Q: What is the target?

A: It is Gar1, an H/ACA RNA-protein complex protein, from an unclassified Candidatus Bathyarchaeota archaeon. The binder, an antibody Fv, faces a site made mostly of strands, where basic and hydrophobic side chains mingle.

Q: Here is the target sequence: MRRIGKVLHVTKAGDIVVRSGSGPPPRIGDKVFGPDLEEVGIISDVFGPVSSPYLAVRPLVDDPSRLVGKVLYVRRGRRWRRG

And here is the starting antibody: VH: EVQLVQSGAEVKKPGASVKVSCKASGYTFTSYYMYWVRQAPGQGLEWIGEIFPLDRVTNFNEKFKSRATLTVDTSTSTAYLELSSLRSEDTAVYYCAREGPNYYWGQGTLVTVSS VL: DIQMTQSPSSLSASVGDRVTITCKASQNVMLSLAWFQQKPGKAPKGLIYSASSLQSGVPSRFSGSGSGTDFTLTISSLQPEDFATYYCQQLISEVNTFGQGTKVEIK

Predicted starting complex, target first:
């Protein structure tokens, strides 16, 4: 599991907004997990500053506001070959 | 039922270090940020830094970054703030707080730095 | 760092008054703003998270509004237990910051 960032808030439309951490942003469609490794949603958008984007997560849980302040994770992707 | 219980008051001399503990109960300790805040006498709230206990990733107010250390012991659900090279202006009440959506605060720990 | 400026710094009010406190951020913080109440000699207590969501157990006379840079905490009918200092906090950046506080005193 790789840390993607802290949940900042939930939008009126019900999407979870995450402040991305260091490292490459996840891709749209990536599954997103909470700290207990439960699946909580899917990456639906990457927006905001190029250097430190925000992430939108479409929730798969009934009460996404319970995730505010928590850190979310994605599965590690394919290893890239180091040059 | 969420409780954060902090260690007792401390009196320190300039140049010393202090380590304040914050024992958490009533929730999954590893699933929430713990942050630390201080309040000097008659002053407002000053954010020191935070730690996420599951992955131990920290963020600090730049003012404190060289002197503050945040750690956790997940076996006892306890967070620690250590502040080194104490000066008289570090005299304050130090609070731990669990971040939301519901916020919970410890009772505070008075640290007095005097010669 | 994002500066949080509260207005007014202090106010006097009577029981039953409608009280409003504002908080202005130096940068866009979206909805990532919390409000806290602190009584003398006590730890702060959470009131509002995500700009407008009431924390559990907080009386419904408290409400929060705003987004972006301008936020308001409202107490619709001030009660004797509401005399306290109120703080806003932004939580959008890696370094969180508090406003300087607003003291609400009895008139």
């Amino acid at each position: 599991m790789r840390r993607i960032g802290k949940v900042l808030h939930v939008t009126k439309a019900g999407d979870i907004v995450v402040r991305s951490g260091s490292g490459p942003p996840p891709r749209i469609g990536d599954k997103v997990f909470g700290p207990d490794l439960e699946e909580v949603g899917i990456i639906s958008d990457v927006f905001g500053p190029v250097s430190s984007p925000y992430l939108a997560v479409r929730p798969l849980v009934d009460d996404p506001s319970r995730l505010v302040g928590k850190v979310l994770y994605v599965r590690r992707g394919r290893r890239w070959r180091r040059g | 039922e969420v409780q954060l219980v902090q260690s007792g008051a401390e009196v320190k001399k300039p140049g010393a270090s202090v380590k304040v503990s914050c024992k958490a109960s009533g929730y999954t300790f590893t699933s929430y940020y713990m942050y630390w805040v201080r309040q000097a006498p008659g002053q407002g709230l000053e954010w020191i830094g935070e730690i996420f206990p599951l992955d131990r990733v920290t963020n600090f107010n730049e003012k404190f970054k060289s002197r503050a250390t945040l750690t956790v012991d997940t076996s006892t659900s306890t967070a620690y703030l250590e502040l080194s090279s104490l000066r008289s202006e570090d005299t304050a009440v130090y609070y731990c707080a669990r971040e939301g959506p519901n916020y919970y605060w410890g009772q505070g720990t008075l640290v007095t730095v005097s010669s | 760092d994002i500066q949080m400026t509260q207005s007014p710094s202090s106010l006097s009010a009577s029981v039953g008054d409608r009280v409003t406190i504002t908080c202005k951020a130096s940068q866009n913080v979206m909805l990532s703003l919390a409000w806290f109440q602190q009584k003398p000699g006590k730890a702060p207590k959470g009131l509002i998270y995500s700009a407008s969501s009431l924390q559990s157990g907080v009386p419904s006379r408290f409400s929060g509004s705003g987004s972006g840079t301008d936020f308001t905490l409202t107490i619709s009918s001030l009660q004797p237990e509401d005399f306290a200092t109120y703080y806003c906090q932004q939580l959008i950046s890696e370094v969180n910051t508090f406003g300087q506080g607003t003291k609400v005193e009895i008139k």

How should I read the variants?

A: All structures and outcomes are computed predictions, not laboratory measurements. Numbering is sequential along each chain. Each variant is built on and compared with the working design, the best so far, and its substitutions carry forward only if it takes that place.

Q: What comes of heavy-chain p.Ser31Leu and p.Tyr33Thr with light-chain p.Ile92Phe?

A: Originally, Ser31 touches target Pro35, Tyr33 contacts target Arg3, Lys6 and Val71, and Ile92 meets target Leu8, Arg19 and Tyr54. The variant is predicted to bind better and becomes the working design. Leu31 stays on Pro35. Thr33 gives up Arg3 and Val71 but hydrogen-bonds to the target's Gly69 backbone, while Phe92 adds a backbone hydrogen bond to Tyr54. A smaller residue 33 may allow closer approach, though the credit cannot be divided.

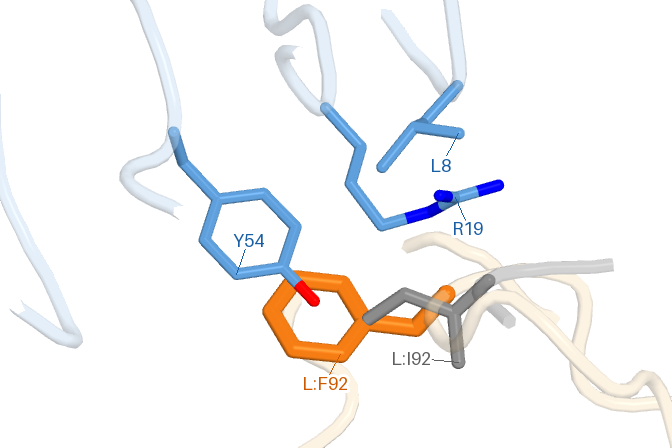
Light-chain p.Ile92Phe beside target Leu8, Arg19 and Tyr54, with the old side chain gray, the new one orange and target residues blue. Here and below, any dashes link polar atoms that lie close in one sampled model; the text follows the consensus of the predictions, so the two can differ.

Q: And heavy-chain p.Tyr32Thr and p.Thr33Arg with light-chain p.Leu91Tyr?

A: Tyr32 rests on target Lys70, Thr33 engages target Lys6 and Gly69, and Leu91 grazes target Leu8. This is predicted to impair binding severely, leaving no reliable pose. Arginine plausibly brings unwelcome bulk and positive charge beside Lys6.

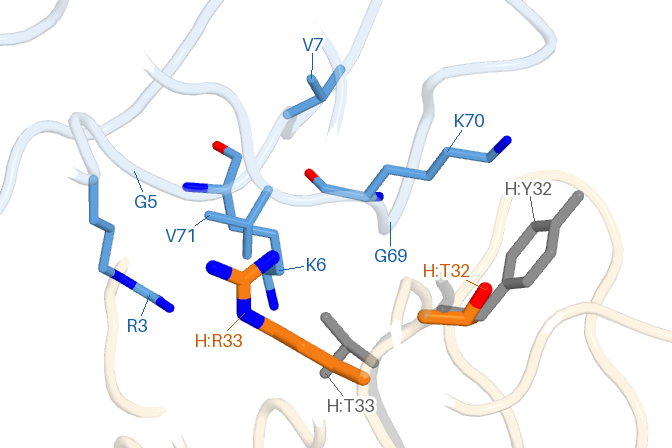
Heavy-chain p.Thr33Arg and p.Tyr32Thr overlaid on the earlier pose, near target Lys6, Gly69 and Lys70.

Q: What about light-chain p.Phe92Ile and p.Asn96Asp?

A: Phe92 lies against target Leu8 and Tyr54, and Asn96 brushes target Lys6. A far weaker binder is expected, with no dependable placement. Ile92 is tolerated in the starting design, so Asp96 is suspect, perhaps because acidic residues already attend Lys6.

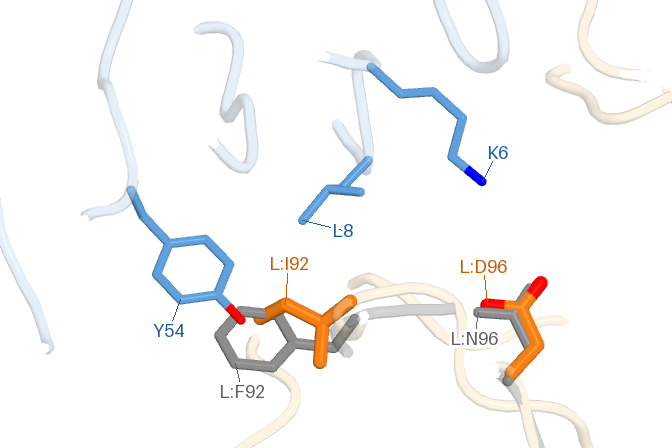
Light-chain p.Phe92Ile and p.Asn96Asp overlaid on the earlier pose, near target Lys6, Leu8 and Tyr54.

Q: How do heavy-chain p.Phe52Met and p.Leu54Met fare?

A: Phe52 covers target Pro35, Lys70 and Val71, while Leu54 touches target Pro35 and Tyr73. The pair is predicted to bind worse. Met52 misses Lys70, Met54 trades Pro35 for target Leu37, and heavy-chain Thr33 loses its bonds to target Gly69. Flexible methionines may brace this patch less well.

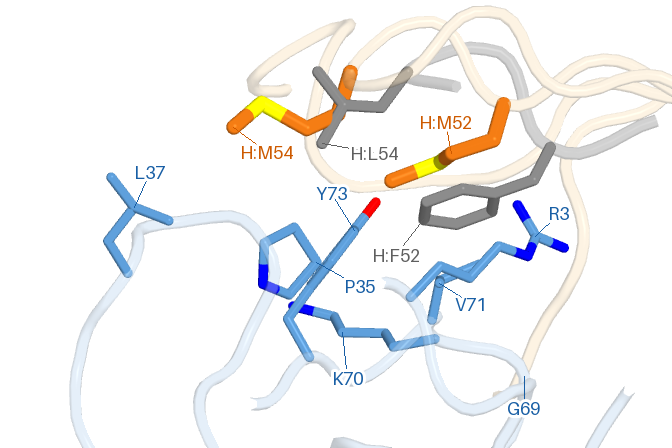
Heavy-chain p.Phe52Met and p.Leu54Met near target Pro35, Leu37, Val71 and Tyr73.

Q: Suppose the substitutions are heavy-chain p.Phe52Leu and p.Gly100Thr?

A: Phe52 spans target Pro35, Lys70 and Val71, and Gly100 skims target Val68 and Gly69. The variant is predicted to bind much worse. Thr100 hydrogen-bonds to the Val68 backbone, but Leu52 retains only Val71, and heavy-chain Thr33 loses its backbone pairing with Gly69. Leucine probably cannot match the ring's reach.

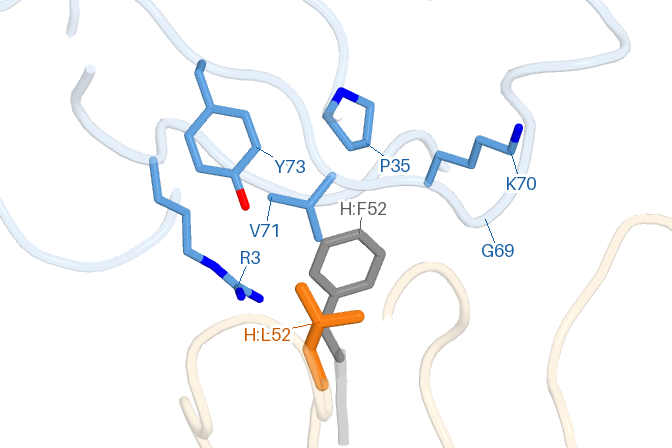
Heavy-chain p.Phe52Leu near target Pro35, Lys70 and Val71.

Q: What follows from heavy-chain p.Leu54Gly and p.Glu99Ile with light-chain p.Leu31Ser?

A: Leu54 touches target Pro35 and Tyr73, Glu99 forms a salt bridge with target Lys6, and Leu31 contacts target His9 and Thr11. Predicted binding is about unchanged, so the working design stays. Gly54 has no stable contact and Ser31 keeps only His9. Ile99 still packs against Lys6 and target Gly69, and a new hydrogen bond from heavy-chain Tyr35 to Lys6 may offset the lost charge pair.

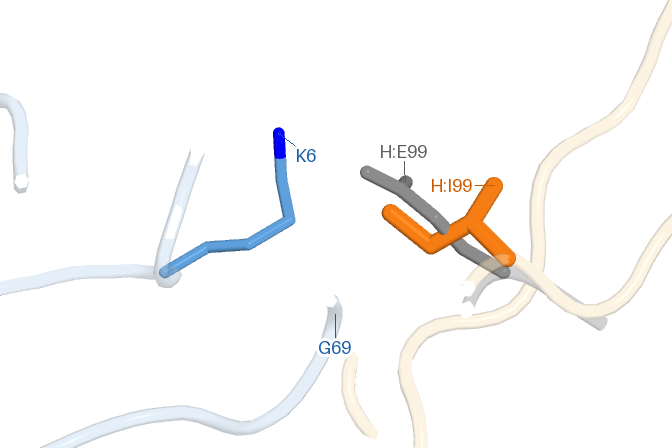
Heavy-chain p.Glu99Ile beside target Lys6 and Gly69.

Q: And heavy-chain p.Phe52Ala and p.Gly100Ala with light-chain p.Phe92His?

A: Phe52 sits on target Pro35, Lys70 and Val71, Gly100 is near target Val68, and Phe92 covers target Leu8 and Tyr54. These are predicted to impair binding. Ala100 packs against Val68, but Ala52 hardly reaches the target, and His92 hydrogen-bonds to Tyr54 while leaving Leu8. Lost hydrophobic coverage is a likely cost.

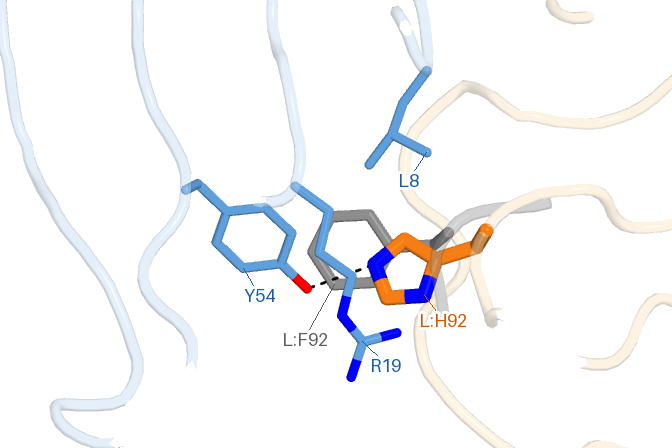
Light-chain p.Phe92His beside target Leu8, Arg19 and Tyr54.

Q: How about light-chain p.Leu31Asn and p.Ser50Tyr?

A: Leu31 leans on target His9 and Thr11, while Ser50 lightly contacts target Leu8, His9, Val10 and Val68. The variant is expected to be a much weaker binder, and its pose is uncertain. Tyrosine may be too large for the space around Ser50.

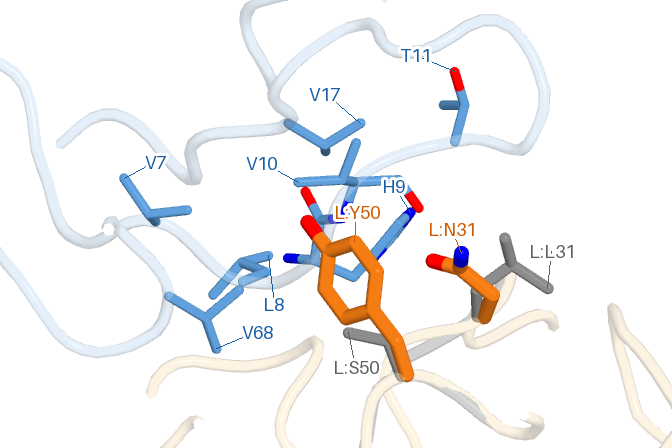
Light-chain p.Ser50Tyr and p.Leu31Asn overlaid on the earlier pose, near target His9, Val10 and Thr11.

Q: What happens with light-chain p.Ser50Asn and p.Phe92Ala?

A: Ser50 skirts target His9 and Val10, and Phe92 packs against target Leu8 and Tyr54. Together they are predicted to bind worse. Asn50 settles on His9 and hydrogen-bonds to the Val10 backbone, but Ala92 keeps only its backbone bond to target Arg19. Losing the ring probably outweighs the polar gain.

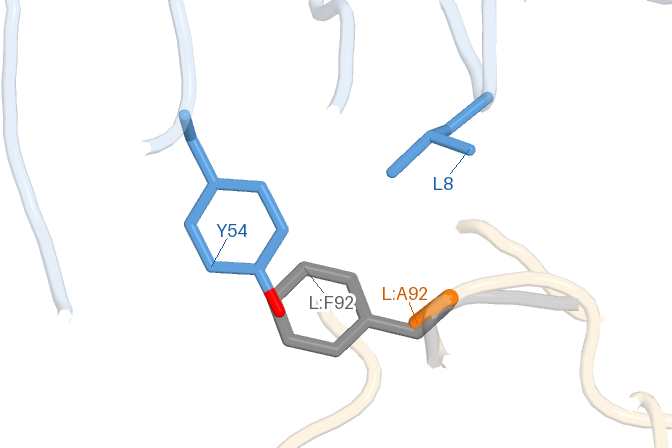
Light-chain p.Phe92Ala beside target Leu8 and Tyr54.

Q: Consider heavy-chain p.Leu54Val and p.Asp55Tyr with light-chain p.Glu94Gln.

A: Leu54 meets target Pro35 and Tyr73, Asp55 forms a salt bridge with target Arg3 and a hydrogen bond with Tyr73, and Glu94 grazes target Arg19. Binding is predicted to be far worse, with no trustworthy pose. Removing acids from beside arginines, especially Asp55, may be responsible.

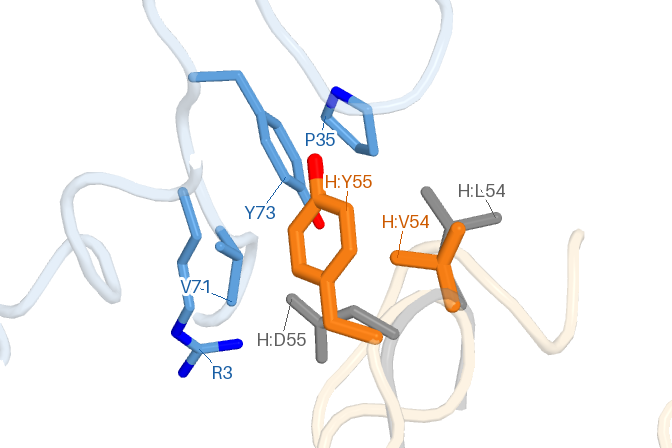
Heavy-chain p.Asp55Tyr and p.Leu54Val overlaid on the earlier pose, near target Arg3, Pro35 and Tyr73.

Q: And heavy-chain p.Leu31Asn and p.Thr33Tyr with light-chain p.Met30Glu?

A: Leu31 touches target Pro35, Thr33 bonds to target Gly69, and Met30 nestles against target His9, Val17 and Phe47. This set is predicted to impair binding greatly and yields no convincing complex. Glu30 would put a charge on a largely hydrophobic patch, a plausible penalty.

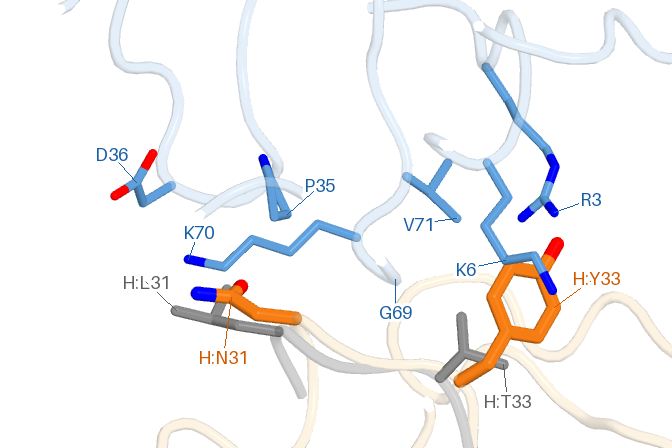
Heavy-chain p.Thr33Tyr and p.Leu31Asn overlaid on the earlier pose, near target Lys6, Pro35 and Gly69.

Q: What if heavy-chain p.Thr33Tyr and light-chain p.Met30Glu come with light-chain p.Asn96Leu?

A: Thr33 and Met30 have the contacts just described, and Asn96 lies at the edge of target Lys6. A far weaker binder is expected here too, without a settled pose. The shared pair looks suspect, particularly Glu30, since the starting design accommodates Tyr33, but neither is tested alone.

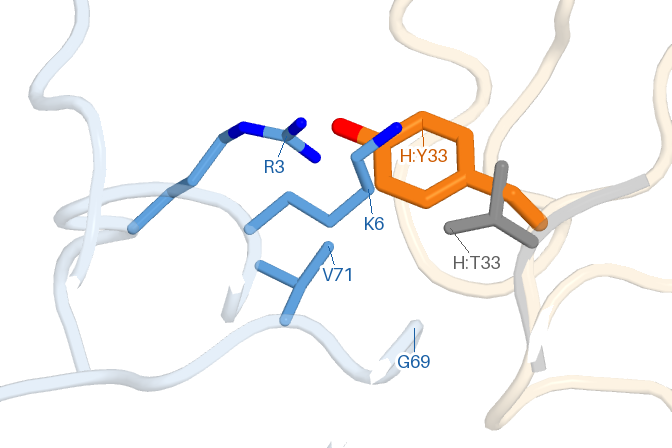
Heavy-chain p.Thr33Tyr overlaid on the earlier pose, near target Arg3, Lys6, Gly69 and Val71.

Q: How does heavy-chain p.Phe52Ala do with light-chain p.Met30Leu and p.Ser93Gly?

A: Phe52 covers target Pro35, Lys70 and Val71, Met30 reaches target His9, Val17 and Phe47, and Ser93 brushes target Arg19 and Tyr54. The variant is predicted to bind much worse. Gly93 makes a backbone hydrogen bond to Arg19, but Ala52 is nearly out of contact and Leu30 keeps only His9. Both chains seem to lose hydrophobic support.

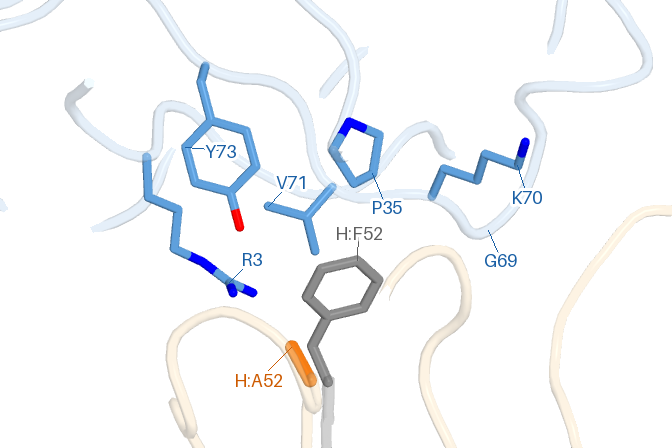
Heavy-chain p.Phe52Ala near target Pro35, Lys70 and Val71.

Q: What of heavy-chain p.Phe52Met and p.Gly100Thr with light-chain p.Glu94Ile?

A: Phe52 rests on target Pro35, Lys70 and Val71, while Gly100 and Glu94 only skim target Val68 and Arg19, respectively. The combination is expected to be a weaker binder. Thr100 bonds to the Val68 backbone and Ile94 remains peripheral, but Met52 misses Lys70. Whenever Phe52 is replaced, heavy-chain Thr33 loses its backbone pairing with target Gly69, suggesting that the ring helps position it.

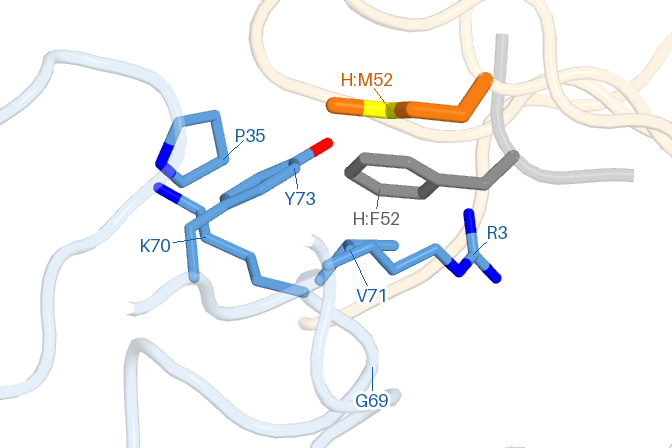
Heavy-chain p.Phe52Met near target Pro35, Lys70 and Val71.

Q: And heavy-chain p.Leu54Ile, p.Asp55Phe and p.Gly100Ser?

A: Leu54 contacts target Pro35 and Tyr73, Asp55 holds target Arg3 and Tyr73, and Gly100 lies near target Val68. The predicted impairment is large, and no pose is reliable. Like tyrosine, phenylalanine at 55 cannot form the salt bridge, which may explain both results.

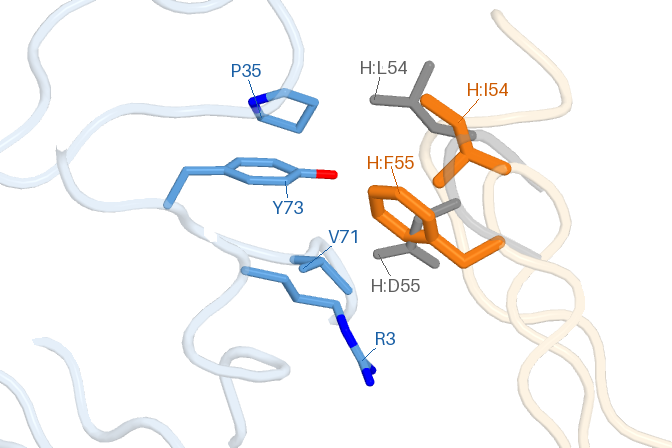
Heavy-chain p.Asp55Phe and p.Leu54Ile overlaid on the earlier pose, near target Arg3, Pro35 and Tyr73.

Q: What comes of heavy-chain p.Tyr32Gln and p.Thr33Val?

A: Tyr32 packs against target Lys70, while Thr33 touches target Lys6 and hydrogen-bonds to target Gly69. The pair is predicted to improve binding, making this the working design. Gln32 hydrogen-bonds to Lys70 and the target's Val68 backbone. Val33 keeps the backbone pairing and packs against Lys6 and Gly69, and heavy-chain Leu31 gains a backbone bond to Lys70. Glutamine's amide seems to suit this polar edge, while valine preserves threonine's compact shape.

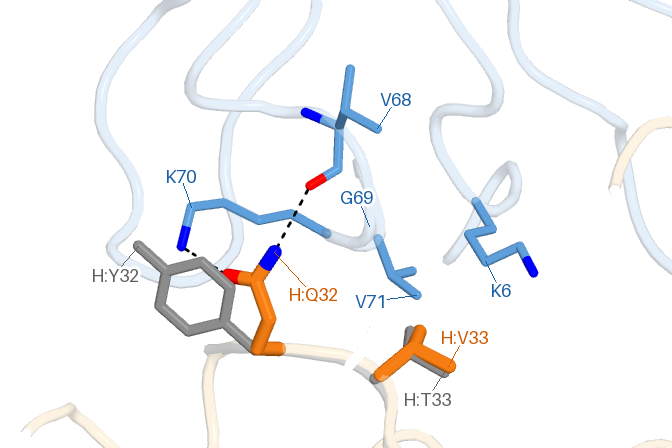
Heavy-chain p.Thr33Val and p.Tyr32Gln near target Lys6, Val68, Gly69 and Lys70.

Q: How about heavy-chain p.Leu31Pro with light-chain p.Asn96Phe?

A: Leu31 touches target Pro35 and bonds through its backbone to target Lys70, and Asn96 grazes target Lys6. This variant is predicted to bind far worse. Pro31 keeps Pro35 but loses the hydrogen bond, Phe96 presses on Lys6, and heavy-chain Phe52 leaves Pro35. Proline may distort the loop, or the new ring may crowd the lysine.

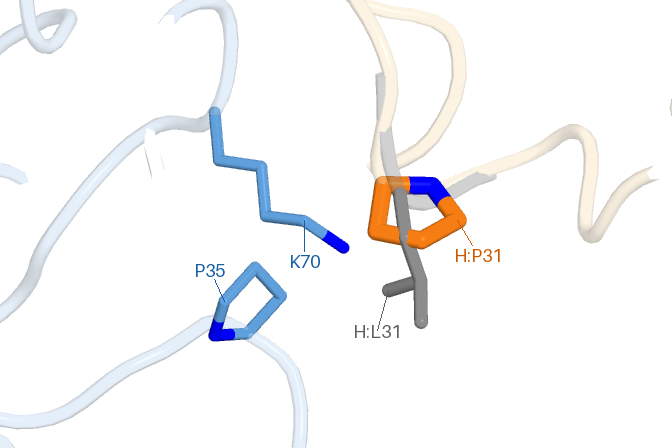
Heavy-chain p.Leu31Pro beside target Pro35 and Lys70.

Q: Which design is best overall?

A: The one carrying heavy-chain p.Ser31Leu, p.Tyr32Gln and p.Tyr33Val with light-chain p.Ile92Phe, relative to the start. It is predicted to bind better than the starting antibody, through a confidently modelled interface.

Its sequence is: VH: EVQLVQSGAEVKKPGASVKVSCKASGYTFTLQVMYWVRQAPGQGLEWIGEIFPLDRVTNFNEKFKSRATLTVDTSTSTAYLELSSLRSEDTAVYYCAREGPNYYWGQGTLVTVSS VL: DIQMTQSPSSLSASVGDRVTITCKASQNVMLSLAWFQQKPGKAPKGLIYSASSLQSGVPSRFSGSGSGTDFTLTISSLQPEDFATYYCQQLFSEVNTFGQGTKVEIK

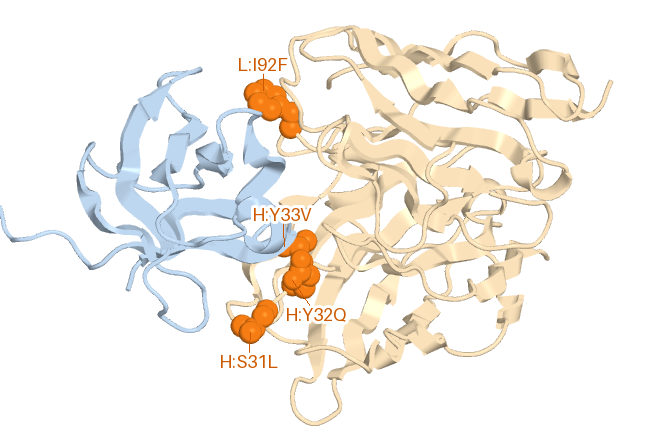
The final complex, with the target pale blue, the binder pale orange and side chains differing from the start as orange spheres.

Q: What does this target want from a binder?

A: In the heavy chain, the predictions favor Phe52 over target Pro35, Lys70 and Val71, Leu31 against Pro35, a polar Gln32 for Lys70, and a compact, beta-branched residue 33 pairing with the target's Gly69 backbone. Heavy-chain Asp55 and Glu50 supply negative charge for target Arg3 and Lys6, while Leu54 and Glu99 appear more negotiable.

In the light chain, they favor Phe92 against target Leu8 and Tyr54, and a long, hydrophobic Met30 reaching target Val17 and Phe47.

Since the substitutions come in groups, individual blame is inferred. Still, the predictions argue against shrinking either phenylalanine, putting arginine at heavy-chain 33, proline at heavy-chain 31 or an aromatic at heavy-chain 55, and against charging light-chain 30, adding a ring at light-chain 50 or replacing light-chain Asn96.